A phenylalanine stood out in the site, an aromatic ring on a target helix with three of the starting binder's own phenylalanines gathered around it. The target was an oxo-4-hydroxy-4-carboxy-5-ureidoimidazoline decarboxylase domain-containing protein from Calocera, and the binder was a helical miniprotein of 77 residues. All structures and binding effects here came from computation, not measurement.

Target sequence: MELVFEPSSTIEDSLPSLHAALVANPPKSHADVIDTFAAIVKTLPWQARTPLLTAHPAIGQKKLSALSATEQRSTETVDPVVQEQLIILNGAYEMKFPGLRYVTWVNGRTKAQVAEEMKGMLEVRTVESIDPSIIVPHTPGSPEWVEELDRGAEATMNIAKDRTNKILANS

Starting binder: NSNASFVRTFINFMRLAASLLKEQLEKAGSEKEKREVRSIFKGLAIFLFSLFPEALEGEGEESEELRELFSYLLSQS

Co-folded model of the target and the binder:
Amino acid sequence: MELVFEPSSTIEDSLPSLHAALVANPPKSHADVIDTFAAIVKTLPWQARTPLLTAHPAIGQKKLSALSATEQRSTETVDPVVQEQLIILNGAYEMKFPGLRYVTWVNGRTKAQVAEEMKGMLEVRTVESIDPSIIVPHTPGSPEWVEELDRGAEATMNIAKDRTNKILANS
Amino acid sequence: NSNASFVRTFINFMRLAASLLKEQLEKAGSEKEKREVRSIFKGLAIFLFSLFPEALEGEGEESEELRELFSYLLSQS
Repeated sequence: MELVFEPSSTIEDSLPSLHAALVANPPKSHADVIDTFAAIVKTLPWQARTPLLTAHPAIGQKKLSALSATEQRSTETVDPVVQEQLIILNGAYEMKFPGLRYVTWVNGRTKAQVAEEMKGMLEVRTVESIDPSIIVPHTPGSPEWVEELDRGAEATMNIAKDRTNKILANS
Repeated sequence: NSNASFVRTFINFMRLAASLLKEQLEKAGSEKEKREVRSIFKGLAIFLFSLFPEALEGEGEESEELRELFSYLLSQS
């Protein structure tokens, strides 16, 4: 199984350690298995972690699975202006953080509130003031870029954990 | 061009975890212990669905393997 861009996968090399961890401490819940995986992933080079972010749809994306659509219904009253702003903000984000996608655990916030947070993070007052030609990207692997990767990866895991808990609570 | 993906890493890890859980299920000495292990399978299936809902509906080898894994985990729950 090939797990990374290079022939020698650091994730693949970690499978014996994952096996040993699970044998030594048999899991009591699905959370124990998930936490074991997450802990190992955090020890890997950033190249192995980046694809986690591409498995999740961008906020405001229109083509969604049934599960993602249900989650975004808590923000369903979306002004078309805010929807267009999010598209522009996602584009600017991806220019500033090449190879990353903006992933955030919405957790009851509206899409307008998320848009305001993105403006703050991108250091812009208005979407109209965004000039793509002057966006200075953080180089992949730089400290700022890796910090953002880690935030997004944690959000992805938290979204999945929250979904899991909600489904289990309703079954 | 290796597009070795997080999805394939996750599948390999989950197959490893499932194998160990199957051993635990076979060694379980009580119905309580069996229910506890089956509950882990259920939680993992739901987590897989929660983490990769769009990929589960996709086309291609990884999506097919993900669906097979999902079905297997549910079958053990």

Binder helix 1 lay along a mostly hydrophobic surface that included target I11, L18, V33 and that phenylalanine, F37. Helix 2 ran past target H30 and the stretch from M157 to L168. Each step made substitutions in the baseline, the best binder up to that point.

## Step 1: positions 6 and 51

F6S+L51F removed a ring that lay against target F37, V41, P51 and L52, and enlarged a leucine touching target A160. The predicted call was no difference, and the baseline stayed.

Binder S6 hydrogen-bonded to the backbone of target P51 and still touched L52, while binder F51 added target T156. These gains may have offset the lost ring.

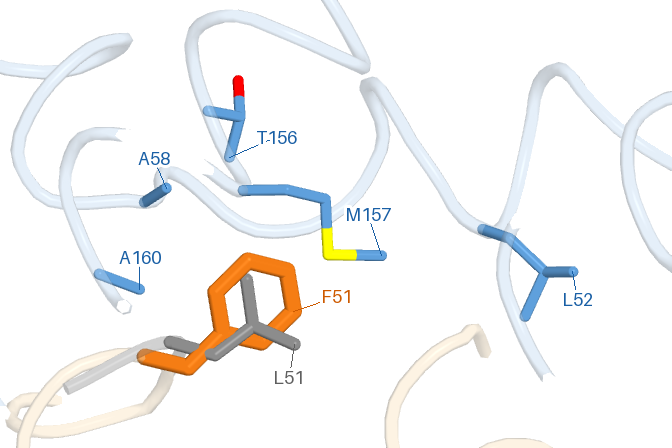
L51F, with the old side chain in gray, the new in orange, and target residues including L52, T156 and A160 in blue. In every panel, a dashed line is a polar contact in that particular model; only those that persist from model to model count as bonds in the text.

## Step 2: positions 50 and 65

S50N+E65A replaced a helix 2 serine that hydrogen-bonded to target R163 and T164, and a helix 4 glutamate outside the interface. The computed effect was neutral for binding.

The pose shifted, but binder N50 kept a hydrogen bond to target T164 and still touched A160 and R163, so it probably did much of the serine's work.

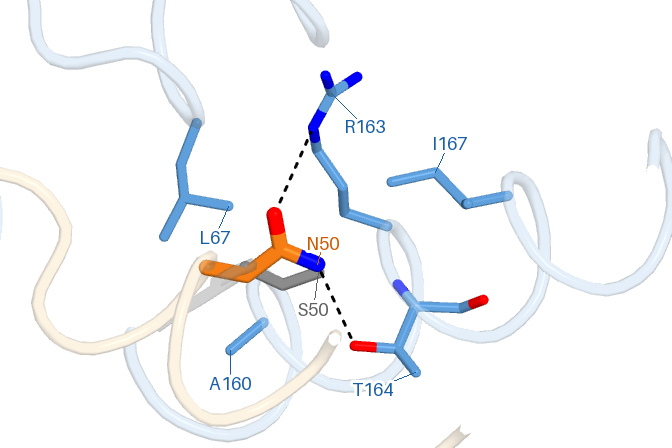
S50N beside target A160, R163 and T164.

## Step 3: positions 43 and 54

G43Q+E54K changed a helix 2 glycine that grazed target H30 and T164, and reversed the charge of a helix 3 glutamate hydrogen-bonded to target S65 and S68. The pair was predicted to leave binding about unchanged.

In a shifted pose, binder Q43 hydrogen-bonded to target H30 and reached L168, while binder K54 found no lasting partner. One polar attachment may have replaced another.

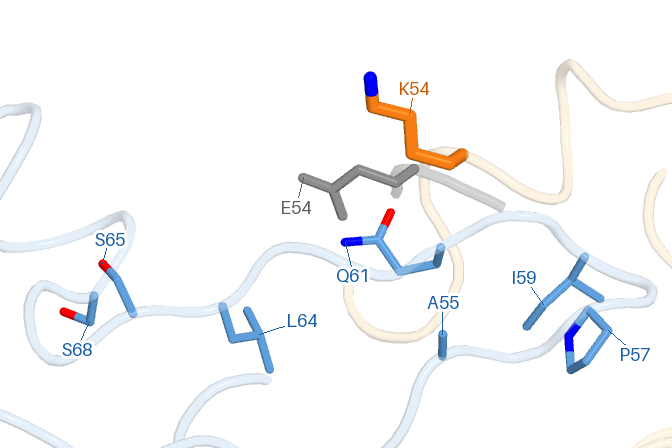
E54K near target P57, S65 and S68.

## Step 4: positions 17 and 21

A17L+L21K altered two helix 1 residues in light contact with the target, the alanine with L22 and V33 and the leucine with P27. The modelled consequence for complex formation was a large loss.

The variant could not be placed reliably, leaving no contacts to interpret. Leucine may have crowded a space sized for alanine, or lysine may have suited its nonpolar neighbor poorly.

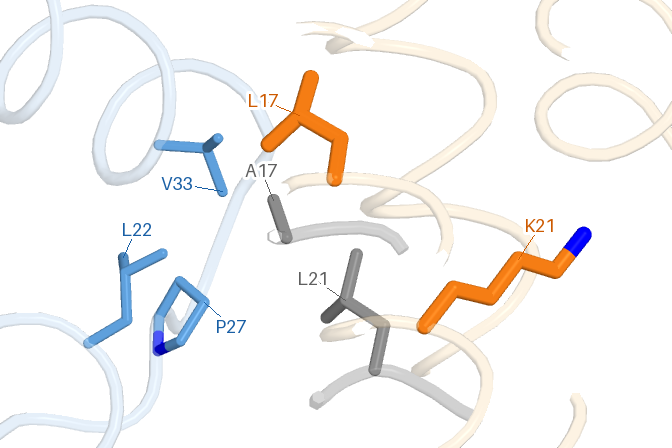
A17L+L21K laid onto the baseline pose, with target L22, P27 and V33.

## Step 5: positions 40 and 47

I40L+F47W changed two helix 2 residues: the isoleucine rested on target K28, S29 and H30, and the phenylalanine sat among target I34, M157, A160 and K161. Compared with the baseline, this binder showed a large loss of predicted affinity.

Binder W47 now met target V33, I34 and F37 and no longer bridged to the M157 helix. The pose moved, and binder L40 and L44 both lost target H30. Either substitution could have contributed.

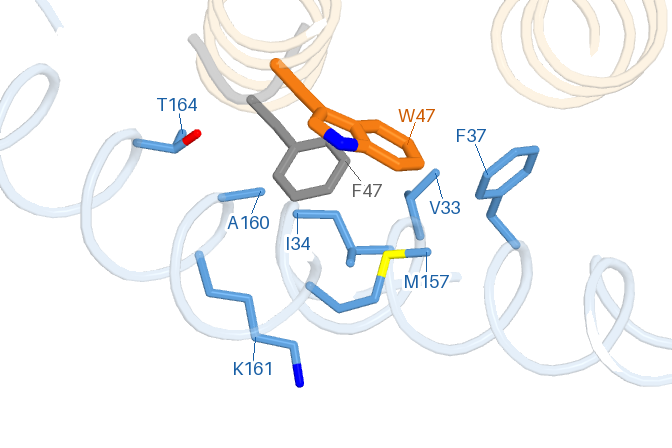
F47W among target I34, F37, M157 and A160.

## Step 6: positions 2 and 54

S2E+E54K changed an N-terminal serine with no stable target contact, and again replaced the glutamate bonded to target S65 and S68. The model estimated that binding was essentially unchanged.

The binder shifted, with its E2 against target Q47 and P51 and its K54 against target A58. The hydrogen bonds of binder E54 had now been lost twice without net cost, suggesting that they contributed little.

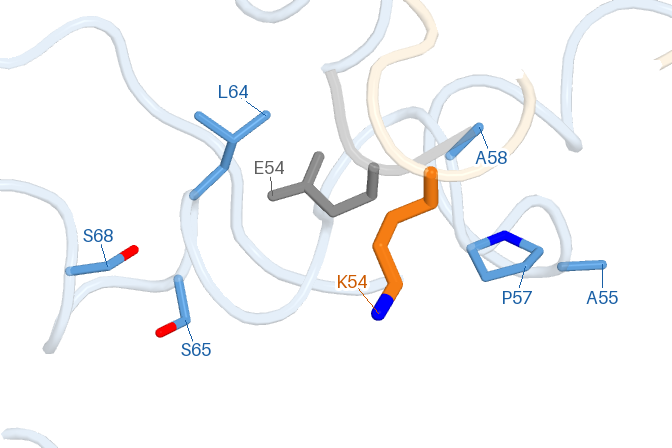
E54K with target A58, S65 and S68.

## Step 7: positions 4 and 47

A4I+F47W enlarged a helix 1 alanine that had no regular partner, along with the ring between target I34 and M157. The computed call was no difference.

Binder I4 picked up target F5. In a shifted pose, binder W47 again lay on target I34 and F37, away from M157. Tryptophan was thus tolerable in this pairing: either I4 compensated for it, or I40L had caused much of the loss in step 5.

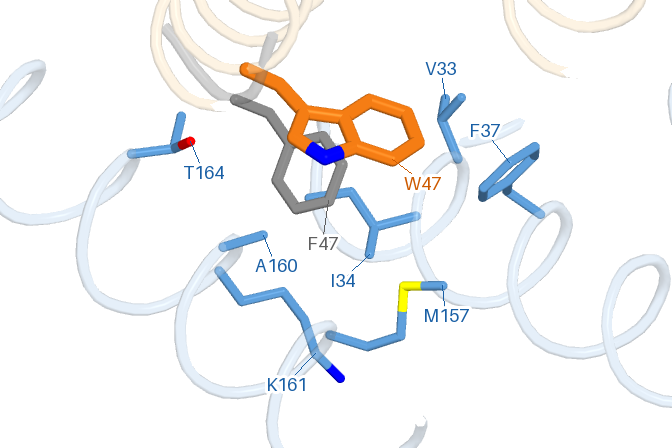
F47W with target I34, F37, M157 and K161.

## Step 8: positions 9 and 20

T9I+L20F changed a helix 1 threonine touching target I11 and a leucine touching target H19 and L22. The predicted effect was favorable for binding, and this variant became the baseline.

Binder I9 stayed on target I11, offering hydrocarbon in place of a hydroxyl. Binder F20 left target H19 and spread over L22, V23 and P27. Both plausibly matched the nonpolar surface better, though neither was tested alone.

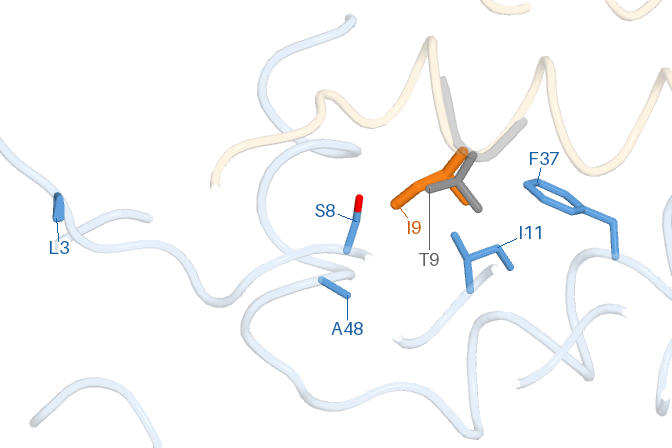
T9I near target S8, I11 and A48.

## Step 9: positions 2 and 50

S2P+S50Q replaced one serine that brushed target E6 and another that touched target A160 and hydrogen-bonded to R163 and T164. The pair was predicted to strengthen binding and was carried forward with T9I+L20F.

Binder Q50 gave up those hydrogen bonds and lay along target A160, R163 and I167. As the pose shifted, binder I9 gained target A48, binder F47 gained target K161, and binder L51 gained target M157. The proline had no lasting contact. Better overall seating was a likely reason, but it could not be assigned to one substitution.

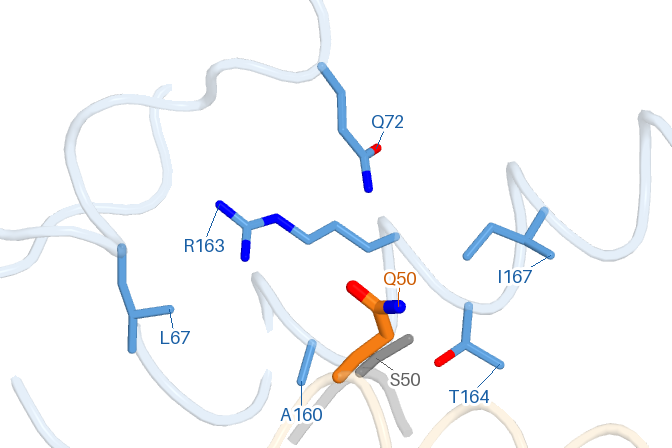
S50Q beside target A160, R163, T164 and I167.

## Step 10: positions 10 and 13

F10M+F13Y changed two helix 1 rings on target F37, the second of which also touched target L18 and V33. For complex formation, the computed consequence was a large loss.

No trustworthy pose emerged. A tyrosine hydroxyl would be costly to bury among nonpolar side chains, and methionine lacks a flat aromatic face, so either might have disrupted the cluster.

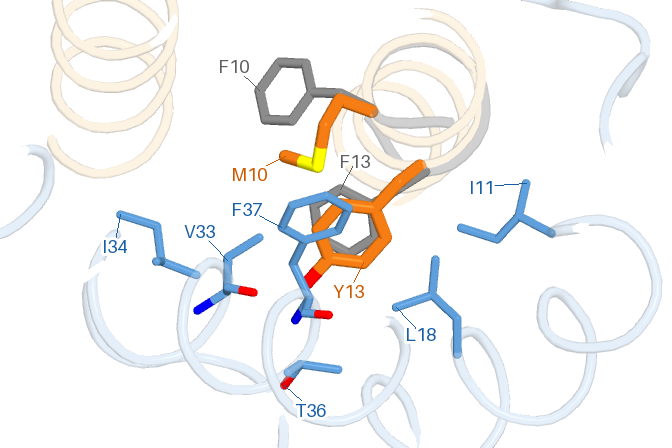
F10M+F13Y laid onto the baseline pose, with target L18, V33 and F37.

## Step 11: positions 3 and 51

N3R+L51F changed an asparagine with no settled target contact and the helix 2 leucine now resting on target M157 and A160. Relative to the baseline, the variant showed a loss of predicted affinity.

Binder R3 only skimmed target P51 and A55. Binder F51 added target L52, T156 and a backbone hydrogen bond to H56. However, binder F47 lost target M157, and binder I9 and N12 lost target A48 and I11, respectively. The larger ring may have gained its contacts at their expense.

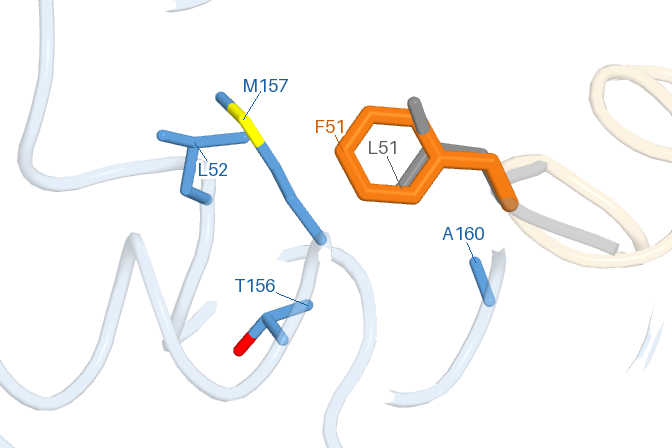
L51F among target L52, T156, M157 and A160.

## Step 12: positions 10 and 44

F10G+L44F removed a helix 1 ring from target F37 and enlarged a helix 2 leucine touching target H30 and V33. The model estimated that binding diminished.

Binder G10 made no consistent contact, while binder F44 reached target V33, I34 and F37. The pose moved, and binder F6 lost target F37 and V41. A ring supplied from helix 2 apparently could not replace the missing one, and glycine may also have loosened helix 1.

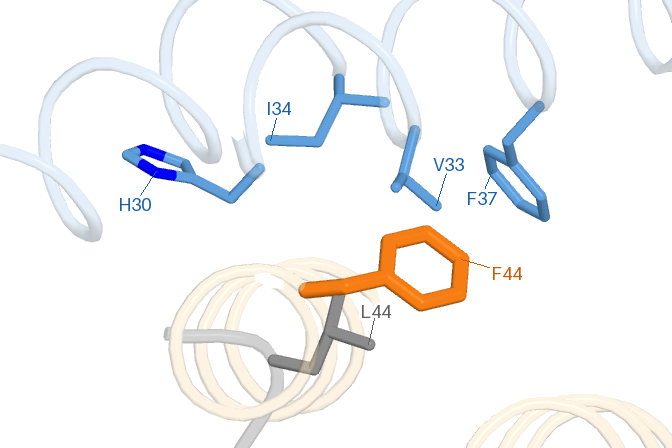
L44F with target H30, V33, I34 and F37.

## Step 13: positions 51 and 54

L51F+E54Q revisited the leucine on target M157 and A160 and neutralized a glutamate that by now only grazed target Q61. The predicted call was worse.

Binder Q54 had no stable partner, and binder F51 again added target L52 and T156. As in step 11, binder F47 lost target M157 and binder I9 lost target A48. The repetition pointed to L51F as a poor fit for this baseline, although the starting design had tolerated it alongside F6S.

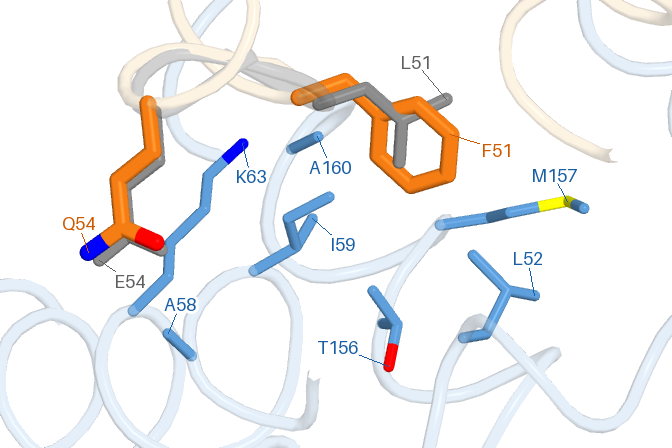
L51F+E54Q near target L52, A58, T156 and M157.

## Step 14: positions 22 and 46

K22F+I46V changed a helix 1 lysine outside the interface and shortened a helix 2 isoleucine lying on target T164, I167 and L168. The modelled effect on binding was neutral, and neither substitution was kept.

Binder F22 found no partner. Binder V46 lost target L168 but held T164 and I167, suggesting that a smaller branched side chain covered enough of this patch.

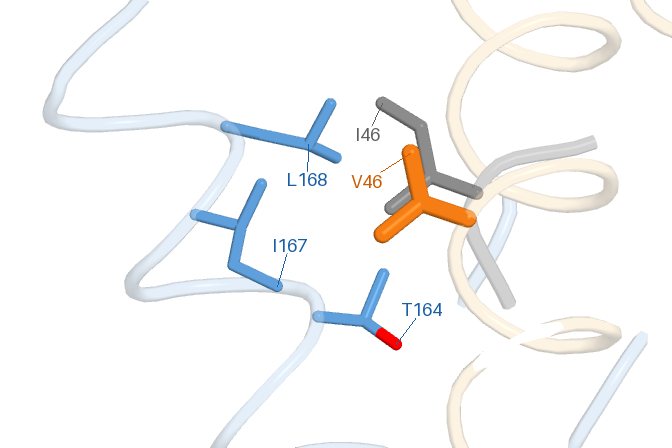
I46V against target T164, I167 and L168.

## Step 15: positions 2 and 19

P2W+S19N replaced two helix 1 residues, neither in sustained contact with the target. The pair was predicted to weaken binding.

Neither new side chain engaged the target. The pose shifted, with binder N3 gaining target P51 and binder I9 losing target A48, but the contacts did not clearly explain the result.

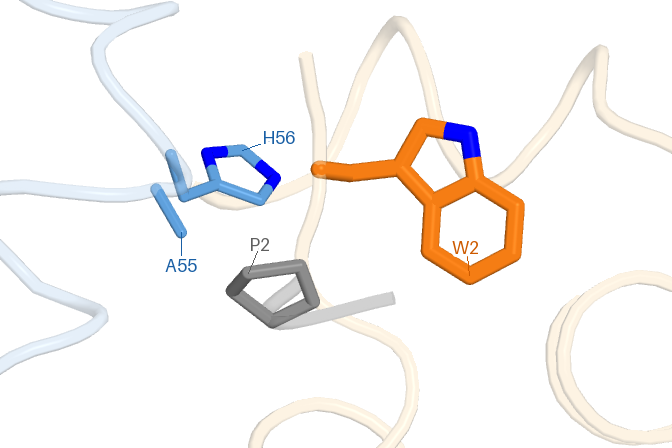
P2W near target A55 and H56, with the old binder laid onto the new pose.

## Step 16: positions 47 and 50

F47Q+Q50W replaced the ring among target I34, M157, A160 and K161, and the glutamine along target A160, R163 and I167. The expected consequence for the complex was a large loss.

Binder Q47 hydrogen-bonded to target H30 and T164 but no longer reached M157 or K161. Binder W50 traded target I167 for L67, and binder L51 also lost target M157. The hydrogen bonds probably failed to repay the lost hydrophobic packing, though the bulky tryptophan may have shared the blame.

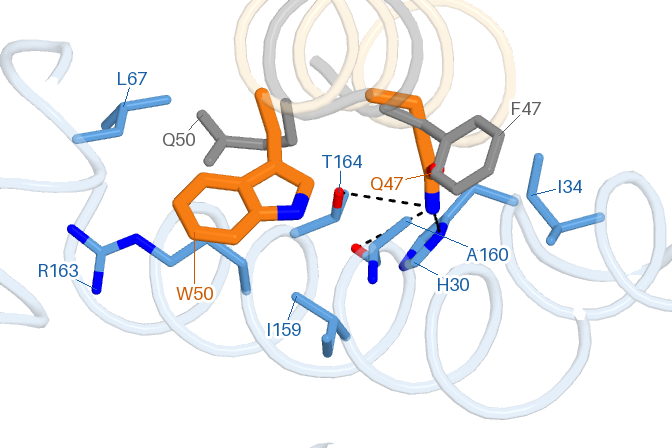
F47Q+Q50W with target H30, I34, L67, A160 and T164.

## Step 17: positions 46 and 72

I46Y+Y72W changed the isoleucine on target T164, I167 and L168, and a helix 4 tyrosine outside the interface. Against the baseline, this binder showed lower computed affinity.

Binder Y46 lost target T164, and binder W72 stayed unengaged. Elsewhere, binder L51 gained target L52 while binder I9 lost target A48. Since valine had been tolerated at position 46, a compact branched side chain may have fitted there better than a long ring.

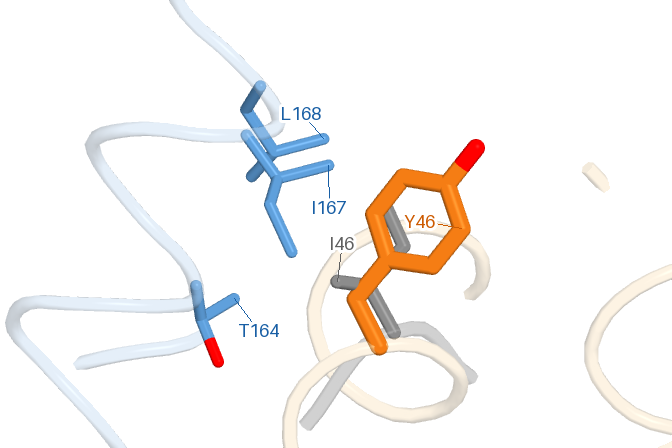
I46Y beside target T164, I167 and L168.

## The best design

The best design was the baseline set in step 9, carrying S2P+T9I+L20F+S50Q. It was predicted to bind far better than the starting design, and its interface was modelled with confidence.

Final binder: NPNASFVRIFINFMRLAASFLKEQLEKAGSEKEKREVRSIFKGLAIFLFQLFPEALEGEGEESEELRELFSYLLSQS

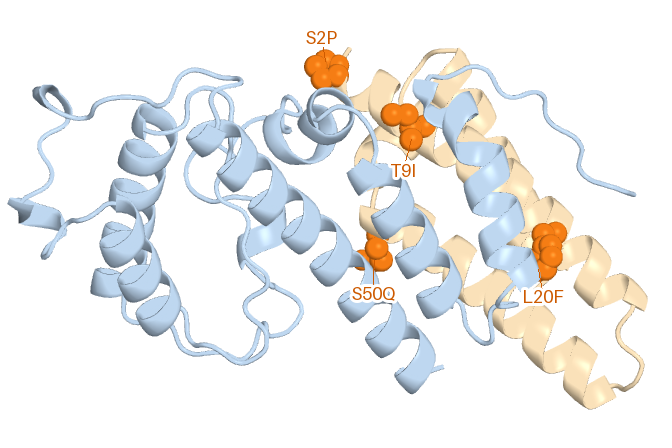
The whole final complex, with the target in pale blue, the binder in pale orange and the side chains that differ from the start as orange spheres.

## What this target wanted

The predictions favored a largely hydrophobic interface carried by two binder helices. On helix 1, phenylalanines at 6, 10 and 13 surrounded target F37, although the ring at 6 was dispensable in one pairing. Binder L16 covered target L18 and H19. Isoleucine at 9 and phenylalanine at 20, favored as a pair, extended the nonpolar contact from target I11 to P27.

On helix 2, the favored design kept isoleucine at 40 by target K28 and S29, leucines at 44 and 51, and a branched aliphatic residue at 46. Phenylalanine at 47 bridged target I34 and M157. Glutamine at 50, favored together with proline at 2, lay along target R163 and I167.

The predictions disfavored pairs that replaced binder F10 or F13, put bulk at 17 with charge at 21, or combined leucine at 40 with tryptophan at 47. In the final baseline, they also went against pairs with glutamine at 47 and tryptophan at 50, a ring at 46 or 51, or tryptophan at 2 with asparagine at 19. New hydrogen bonds brought no predicted gain in the variants that made them, and extra local contacts were a poor guide when packing was lost elsewhere.